The target is a DUF2470 domain-containing protein, possibly just one domain of it.

Target sequence: MPHIFDEAALSGVLGHMNNDHADDNLLIARAFSPLADVISSEMTSFDGAAGQWHVITADGTEDVIRVPWPGGDITERREVRREIVALYDAACARLGVTARPHD

Starting nanobody, numbered sequentially along the chain: EVQLVESGGGVVQPGGSLRLSCAASGFTSNYNRMYWYRQAAGIERELIAAITNSGETVYVDSVKGRFTISRDNSENTMYLQMNSLRAEDTGLYYCARLNRVIGRDGGADFYKSWGQGTLVTVSS

A model of the two together, with the target as the first chain:
């Protein structure tokens, strides 16, 4: 059973991703969604095994996708940030987009 | 609790214009997209447009070029400018936003919050 994060972790990560990293959400969704023509993505949840995004396609189809963490299951909030960075890098590689430098 | 109130609907001739508003209150900052949907009689609600806090916009093909979504974050208000209206645009227009909820297995999940809708009728 994947780790369930508390309200503070959920609020902080979701707020950060959706307010400050909307472009990253889109890249991740485009890279890992089975749907073609994804044009918008918003992170809706996460747990110890995966992140979850609500996506919209060009024809107005909506879906929720679940993308496993690249490094496997996690239990700590700092691991969520590490795994999101890894997902972003993997998305860029899959799409042929140059990733931003990370600190 | 999130509250969403649509306004600006009415009766208009084909080729006419209307501007809809959605006033929002009670927001958390976890989700930043706001949506417009519409529902014609006997049909399920369909997504037509969305916008983020940063102003990124999404339109379905049937309204692209005719409708413009915008938002005023200082007033928590979203707008839909509808131009070149057609009979098939007739319907009840809803604004919506995602909200977080605890899922059935204890994990976080989400649901959409909806307004009451504002009626747009395009008829000659």
């Amino acid at each position: 059973m994947p780790h369930i994060f508390d309200e503070a972790a959920l609020s902080g990560v979701l707020g950060h991703m959706n307010n400050d990293h909307a472009d990253d959400n889109l890249l991740i969704a485009r890279a890992f969604s089975p749907l073609a023509d994804v044009i918008s993505s918003e992170m809706t949840s996460f747990d110890g095994a995966a992140g979850q995004w609500h996506v919209i396609t060009a024809d107005g189809t909506e879906d929720v996708i679940r993308v496993p963490w690249p490094g496997g299951d996690i239990t700590e909030r700092r691991e969520v940030r590490r795994e999101i960075v890894a997902l972003y890098d993997a998305a860029c590689a899959r799409l042929g987009v140059t990733a931003r430098p990370h600190d | 609790e999130v509250q969403l109130v649509e306004s600006g609907g009415g009766v208009v001739q084909p080729g006419g214009s209307l501007r809809l508003s959605c006033a929002a209150s009670g927001f958390t900052s976890n989700y930043n997209r706001m949506y417009w949907y519409r529902q014609a009689a006997g049909i399920e609600r369909e997504l037509i447009a969305a916008i983020t806090n940063s102003g990124e916009t999404v339109y379905v093909d049937s309204v692209k070029g005719r409708f413009t979504i915008s938002r005023d974050n200082s007033e928590n208000t979203m707008y839909l400018q509808m131009n070149s209206l057609r009979a098939e645009d007739t319907g009840l227009y809803y604004c919506a936003r995602l909200n977080r909820v605890i899922g059935r297995d204890g994990g976080a999940d989400f649901y959409k919050s909806w307004g009451q809708g504002t009626l747009v009728t395009v008829s000659s």

Every structure and outcome here comes from predicting and scoring the complex, not from measurement.

## Design 1: N53L

N53L is predicted to weaken binding, so the starting nanobody remains the current lead. Asn53, in the binder's CDR2 loop, hydrogen-bonds to target Asn19. Leucine has a similar size but no polar group, and only grazes that residue. Backbone hydrogen bonds from CDR1 to target Asn18 and Glu42 also disappear, so the cost may extend to the neighboring loop.

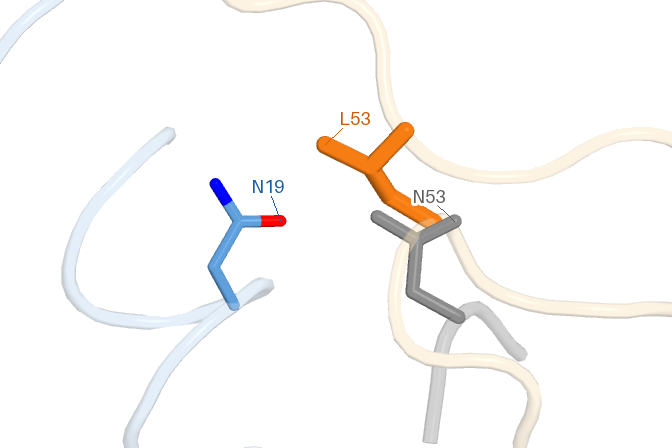
N53L beside target Asn19, with the old side chain gray, the new one orange and target residues blue. Only one of the repeated predictions is pictured each time, with dashes for its possible hydrogen bonds; the discussion ignores those that don't recur across predictions.

## Design 2: R100I

With R100I the modelled interaction gets stronger, and this design becomes the current lead. Arg100 in CDR3 forms a salt bridge with target Glu7, whereas isoleucine rests against target Thr44. The pose shifts: binder Ile102 settles against target Glu7, Leu10 and Ser11, while binder Asn30 loses its hydrogen bonds to target Ser11 and Asn18. The new packing apparently outweighs the lost polar contacts.

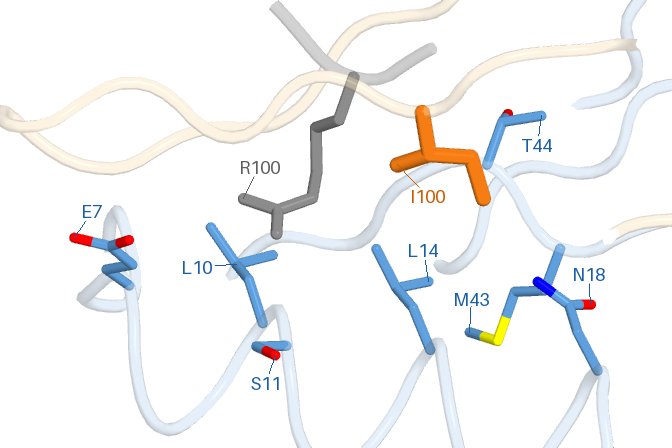
R100I among target residues including Glu7, Leu10, Ser11 and Thr44.

## Design 3: F110L

F110L is far inferior by the score and is dropped. The ring of CDR3 Phe110 spans target Thr44, His54 and Val64, but the smaller leucine reaches only Thr44. In this setting, the lost coverage probably costs more than is gained from a new backbone hydrogen bond between binder Asp61 and target Ala58.

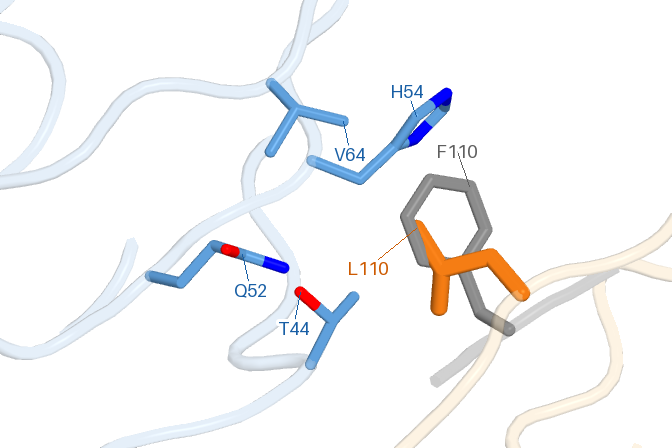
F110L with target Thr44, Gln52, His54 and Val64.

## Design 4: T52N

T52N leaves predicted binding about the same and is not adopted. Threonine and asparagine at this CDR2 position both just brush target Ala22, so one small polar side chain replaces another with little to engage.

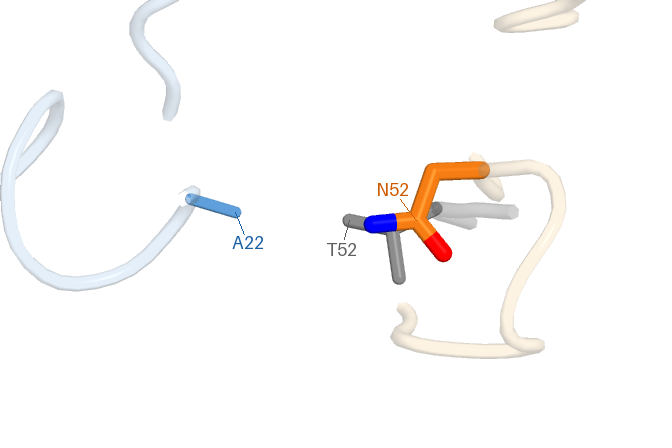
T52N next to target Ala22.

## Design 5: A108T

A108T scores level with the current lead, which stays. In CDR3, threonine keeps alanine's packing against target Leu10 and Ser45, and its hydroxyl takes over from the backbone in bonding to Ser45. Target Glu42 trades a hydrogen bond with binder Tyr35 for a salt bridge with binder Arg33. These exchanges seem to balance.

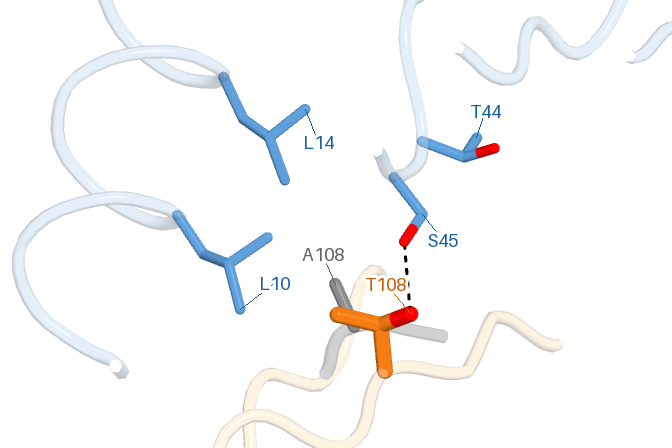
A108T with target Leu10, Leu14, Thr44 and Ser45.

## Design 6: Y35I+T52N

Y35I+T52N is superior by the score, and both substitutions join the current lead. CDR1 Tyr35 hydrogen-bonds to target Glu42 and lies against target Ile56, whereas Ile35 and Asn52 make only glancing contacts. Binder Arg33 now engages both of tyrosine's former partners and hydrogen-bonds to target His54. Meanwhile, binder Phe110 loses contact with His54, and binder Leu98 with Glu42.

Removing the bulky ring may give Arg33 room to pair its positive charge with Glu42. Because T52N alone changes little, Y35I is the likelier driver, although the two could cooperate.

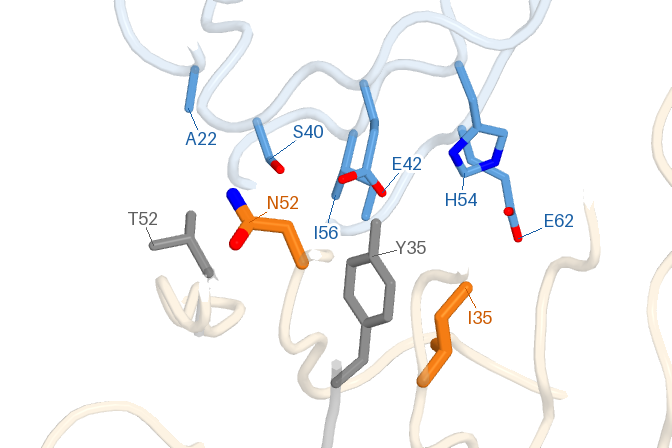
Y35I+T52N among target residues including Ala22, Glu42, His54 and Ile56.

## Design 7: Y31N

After Y31N the modelled interaction is essentially unchanged, and the current lead keeps tyrosine. CDR1 Tyr31 lies against Gly15 on a target helix, while asparagine only skims that area. Framework Tyr37 of the binder gains contact with target Glu62, which may compensate.

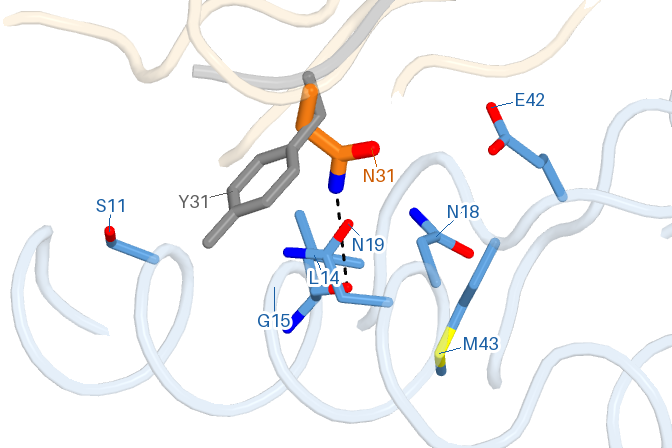
Y31N near target residues including Leu14, Gly15, Asn18 and Glu42.

## Design 8: D105N

D105N makes no appreciable difference to the score and is left out. Either side chain at this CDR3 position hardly reaches target Ile4, suggesting that the negative charge matters little to the interface.

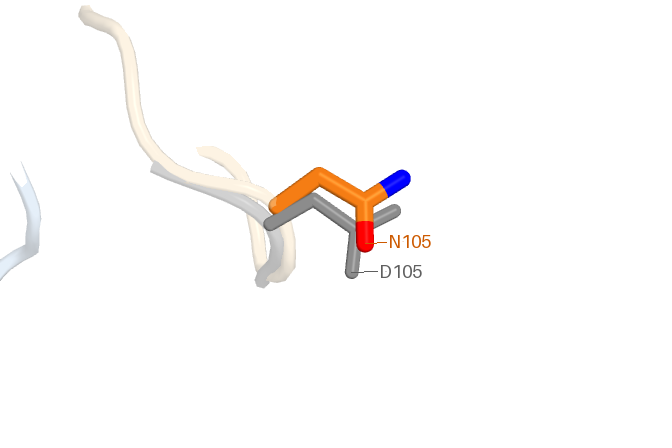
D105N, with no target residue close enough to draw.

## Design 9: I100L

The modelled interaction gets weaker with I100L, so isoleucine stays. Leucine is its isomer, branching one carbon farther from the backbone, yet it meets target Thr44 only loosely. Elsewhere, CDR3 loses its contact with target Ser11 and its backbone hydrogen bonds to target Phe5 and Ser45. Side-chain shape here seems to help seat the whole loop.

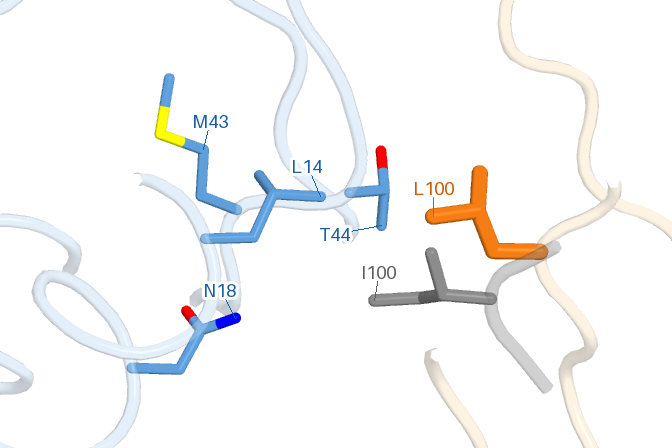
I100L with target Leu14, Asn18, Met43 and Thr44.

## Design 10: G107Y

G107Y is inferior by the score and is set aside. Gly107 in CDR3 forms a backbone-to-backbone hydrogen bond with target Phe5, while tyrosine finds no stable contact. Glycine allows close approaches and backbone angles that other residues resist, and this bond may depend on that freedom.

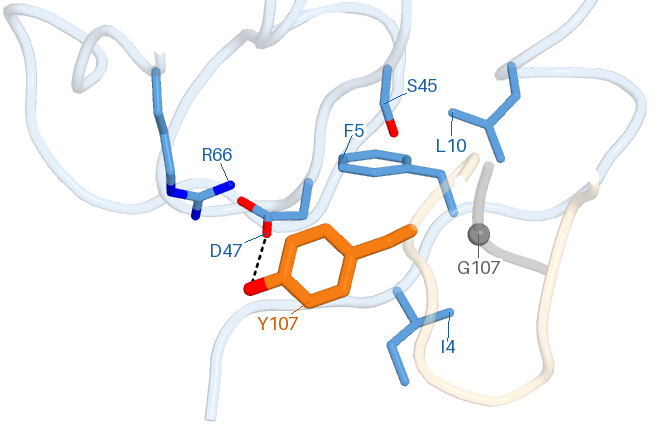
G107Y with target residues including Ile4, Phe5 and Leu10.

## Design 11: E56T+A108T

For E56T+A108T, predicted binding holds steady, and neither substitution is kept. Replacing CDR2 Glu56 removes a negative charge near the similarly charged target Asp23, and binder Thr108 again hydrogen-bonds to target Ser45. Other contacts appear, including a hydrogen bond from binder Asn52 to target Glu42. These changes look favorable, so the contacts do not explain the flat result.

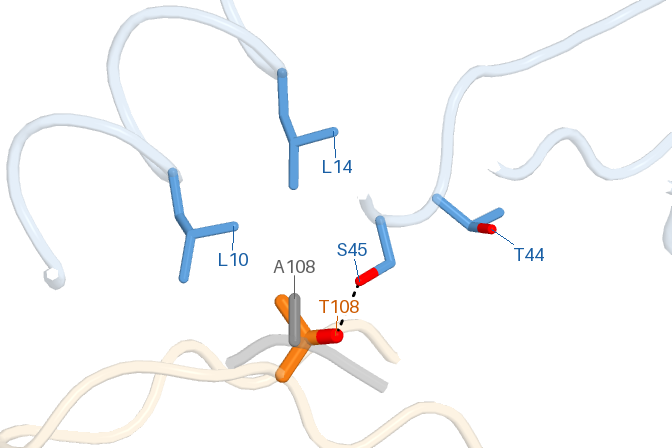
The A108T substitution with target Leu10, Leu14, Thr44 and Ser45.

## Design 12: G107S

G107S is predicted to weaken binding greatly and is discarded. Serine sits loosely by target Ile4 and Leu10, and the backbone bond to target Phe5 vanishes again. That so small a side chain also disrupts it points to a need for glycine itself, though the contacts leave unexplained why serine fares worse than tyrosine.

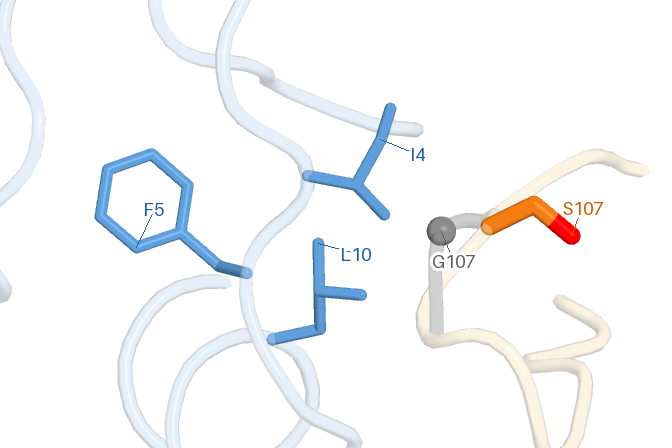
G107S beside target Ile4, Phe5 and Leu10.

## Design 13: F110L

F110L, now made alongside Ile35 and Asn52, is predicted to strengthen binding and enters the current lead. In this background, binder Phe110 no longer covers target His54, and leucine preserves the remaining contacts with target Thr44 and Val64. Binder Tyr31 gains packing against target Ser11, as do framework Tyr37 and Leu47 against target Glu62, although binder Ala108 loses some of its contacts.

Compare design 3, where the same substitution gives up target His54 and Val64. Its value appears to depend on what the surrounding residues already do.

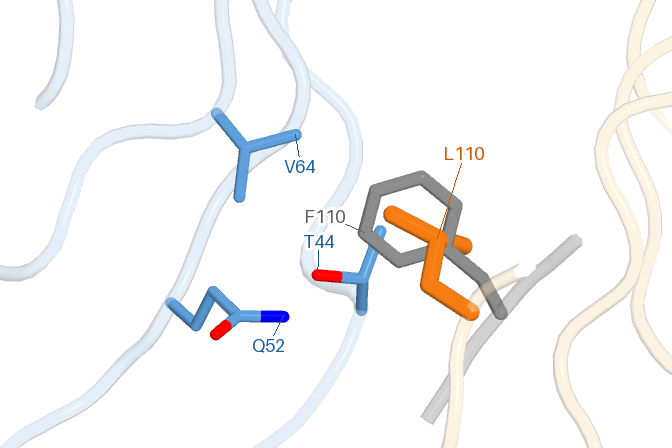
F110L with target Thr44, Gln52 and Val64.

## Design 14: G107Y

G107Y on the updated lead makes the modelled interaction much weaker, so glycine remains. Tyrosine now reaches target Pro2, but the backbone bond to target Phe5 is lost, along with some packing against target Ser11 and Glu62. The new contact seems a poor substitute.

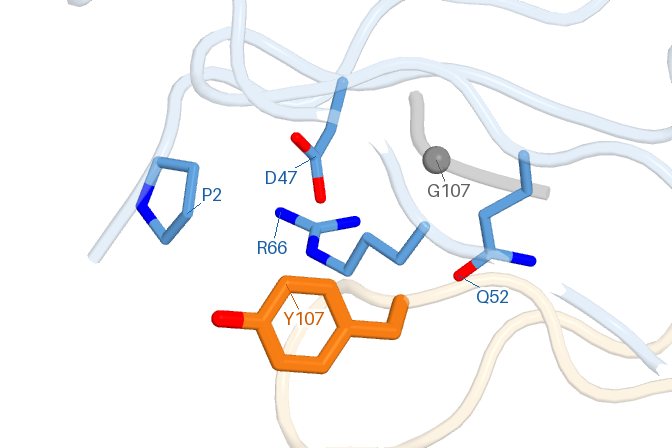
G107Y with target Pro2, Asp47, Gln52 and Arg66, the old binder overlaid on the new pose.

## Design 15: Y31M

By the score, Y31M is on a par with the current lead, which is retained. Binder Tyr31 now rests against target Ser11 and hydrogen-bonds to it, whereas methionine leans on target Leu14. A hydrophobic contact plausibly makes up for the polar ones.

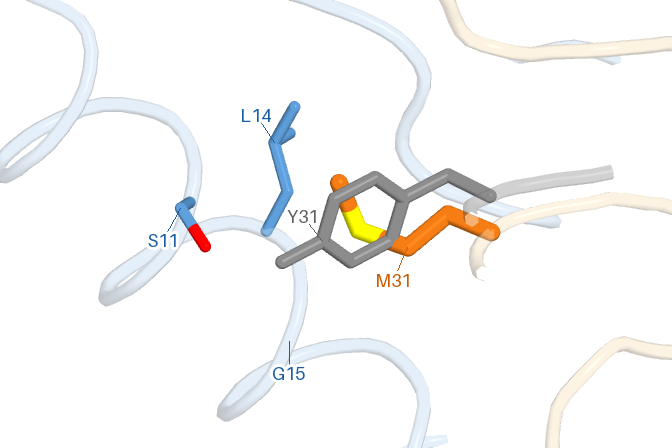
Y31M with target Ser11, Leu14 and Gly15.

## Design 16: L98P

Predicted binding weakens sharply with L98P, and it is not carried forward. Proline at this CDR3 position still contacts target His54, as leucine does, but the pose shifts. Binder Val60 and Asp61 release target Ala58, and binder Ile102 leaves target Glu7. Proline restricts the backbone and lacks an amide hydrogen, so it may distort the base of the loop.

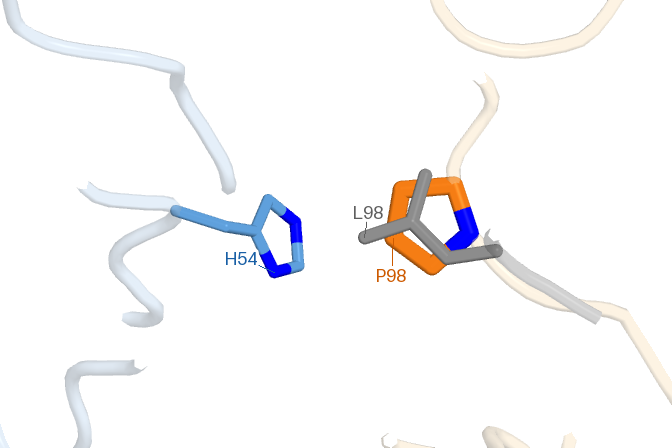
L98P beside target His54.

## Design 17: Y59N+I100H

Y59N+I100H is inferior by the score, leaving the current lead in place. CDR2 position 59 remains at the fringe of target Ile39. Histidine lacks isoleucine's close fit against target Thr44, and binder Ile102 loses target Glu7. The resemblance to I100L makes position 100 the likelier cause, but neither substitution is tested alone.

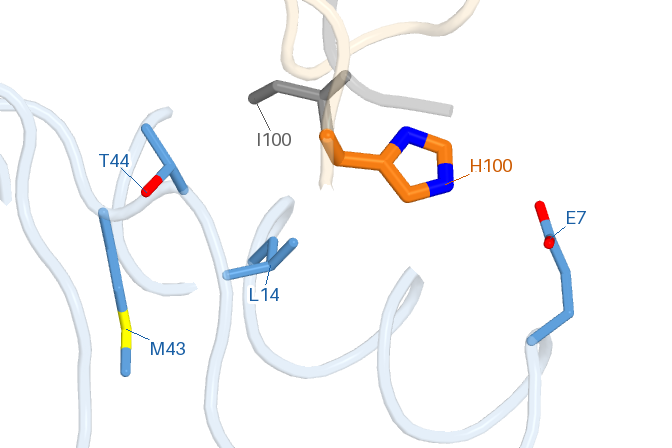
The I100H substitution with target Glu7, Leu14, Met43 and Thr44.

## The final design

The best overall is design 13, which carries Y35I+T52N+R100I+F110L. It is far superior to the start by the score, and its interface is predicted with confidence.

Final sequence: EVQLVESGGGVVQPGGSLRLSCAASGFTSNYNRMIWYRQAAGIERELIAAINNSGETVYVDSVKGRFTISRDNSENTMYLQMNSLRAEDTGLYYCARLNIVIGRDGGADLYKSWGQGTLVTVSS

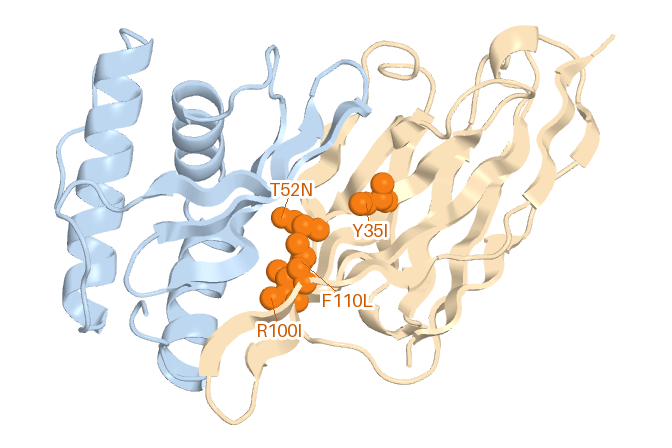
The final complex, with the target pale blue, the binder pale orange and side chains that differ from the start as orange spheres.

## What this target wants

In CDR3, the predictions favor aliphatic side chains of particular shapes: Leu98 against target His54, Ile100 against target Thr44, Ile102 along the target helix at Glu7, Leu10 and Ser11, and Leu110 across target Thr44 and Val64. Leucine at 110 is favored only once Y35I+T52N is present. Glycine is preferred at 107, where the backbone bonds to target Phe5.

Around this packing, the models favor polar partners for the target's acidic strand residues. Binder Arg33 and Asn52 meet target Glu42, with isoleucine replacing the bulky tyrosine at 35, while binder Tyr37 and Lys112 meet target Glu62. The binder's framework extends the interface through Leu47, Val60 and Asp61.

Binder positions 31, 56, 105 and 108 tolerate the substitutions tried, without predicted gain. The predictions argue against a side chain at 107, proline at 98, leucine or probably histidine at 100 and, at least in the starting pose, leucine at 53.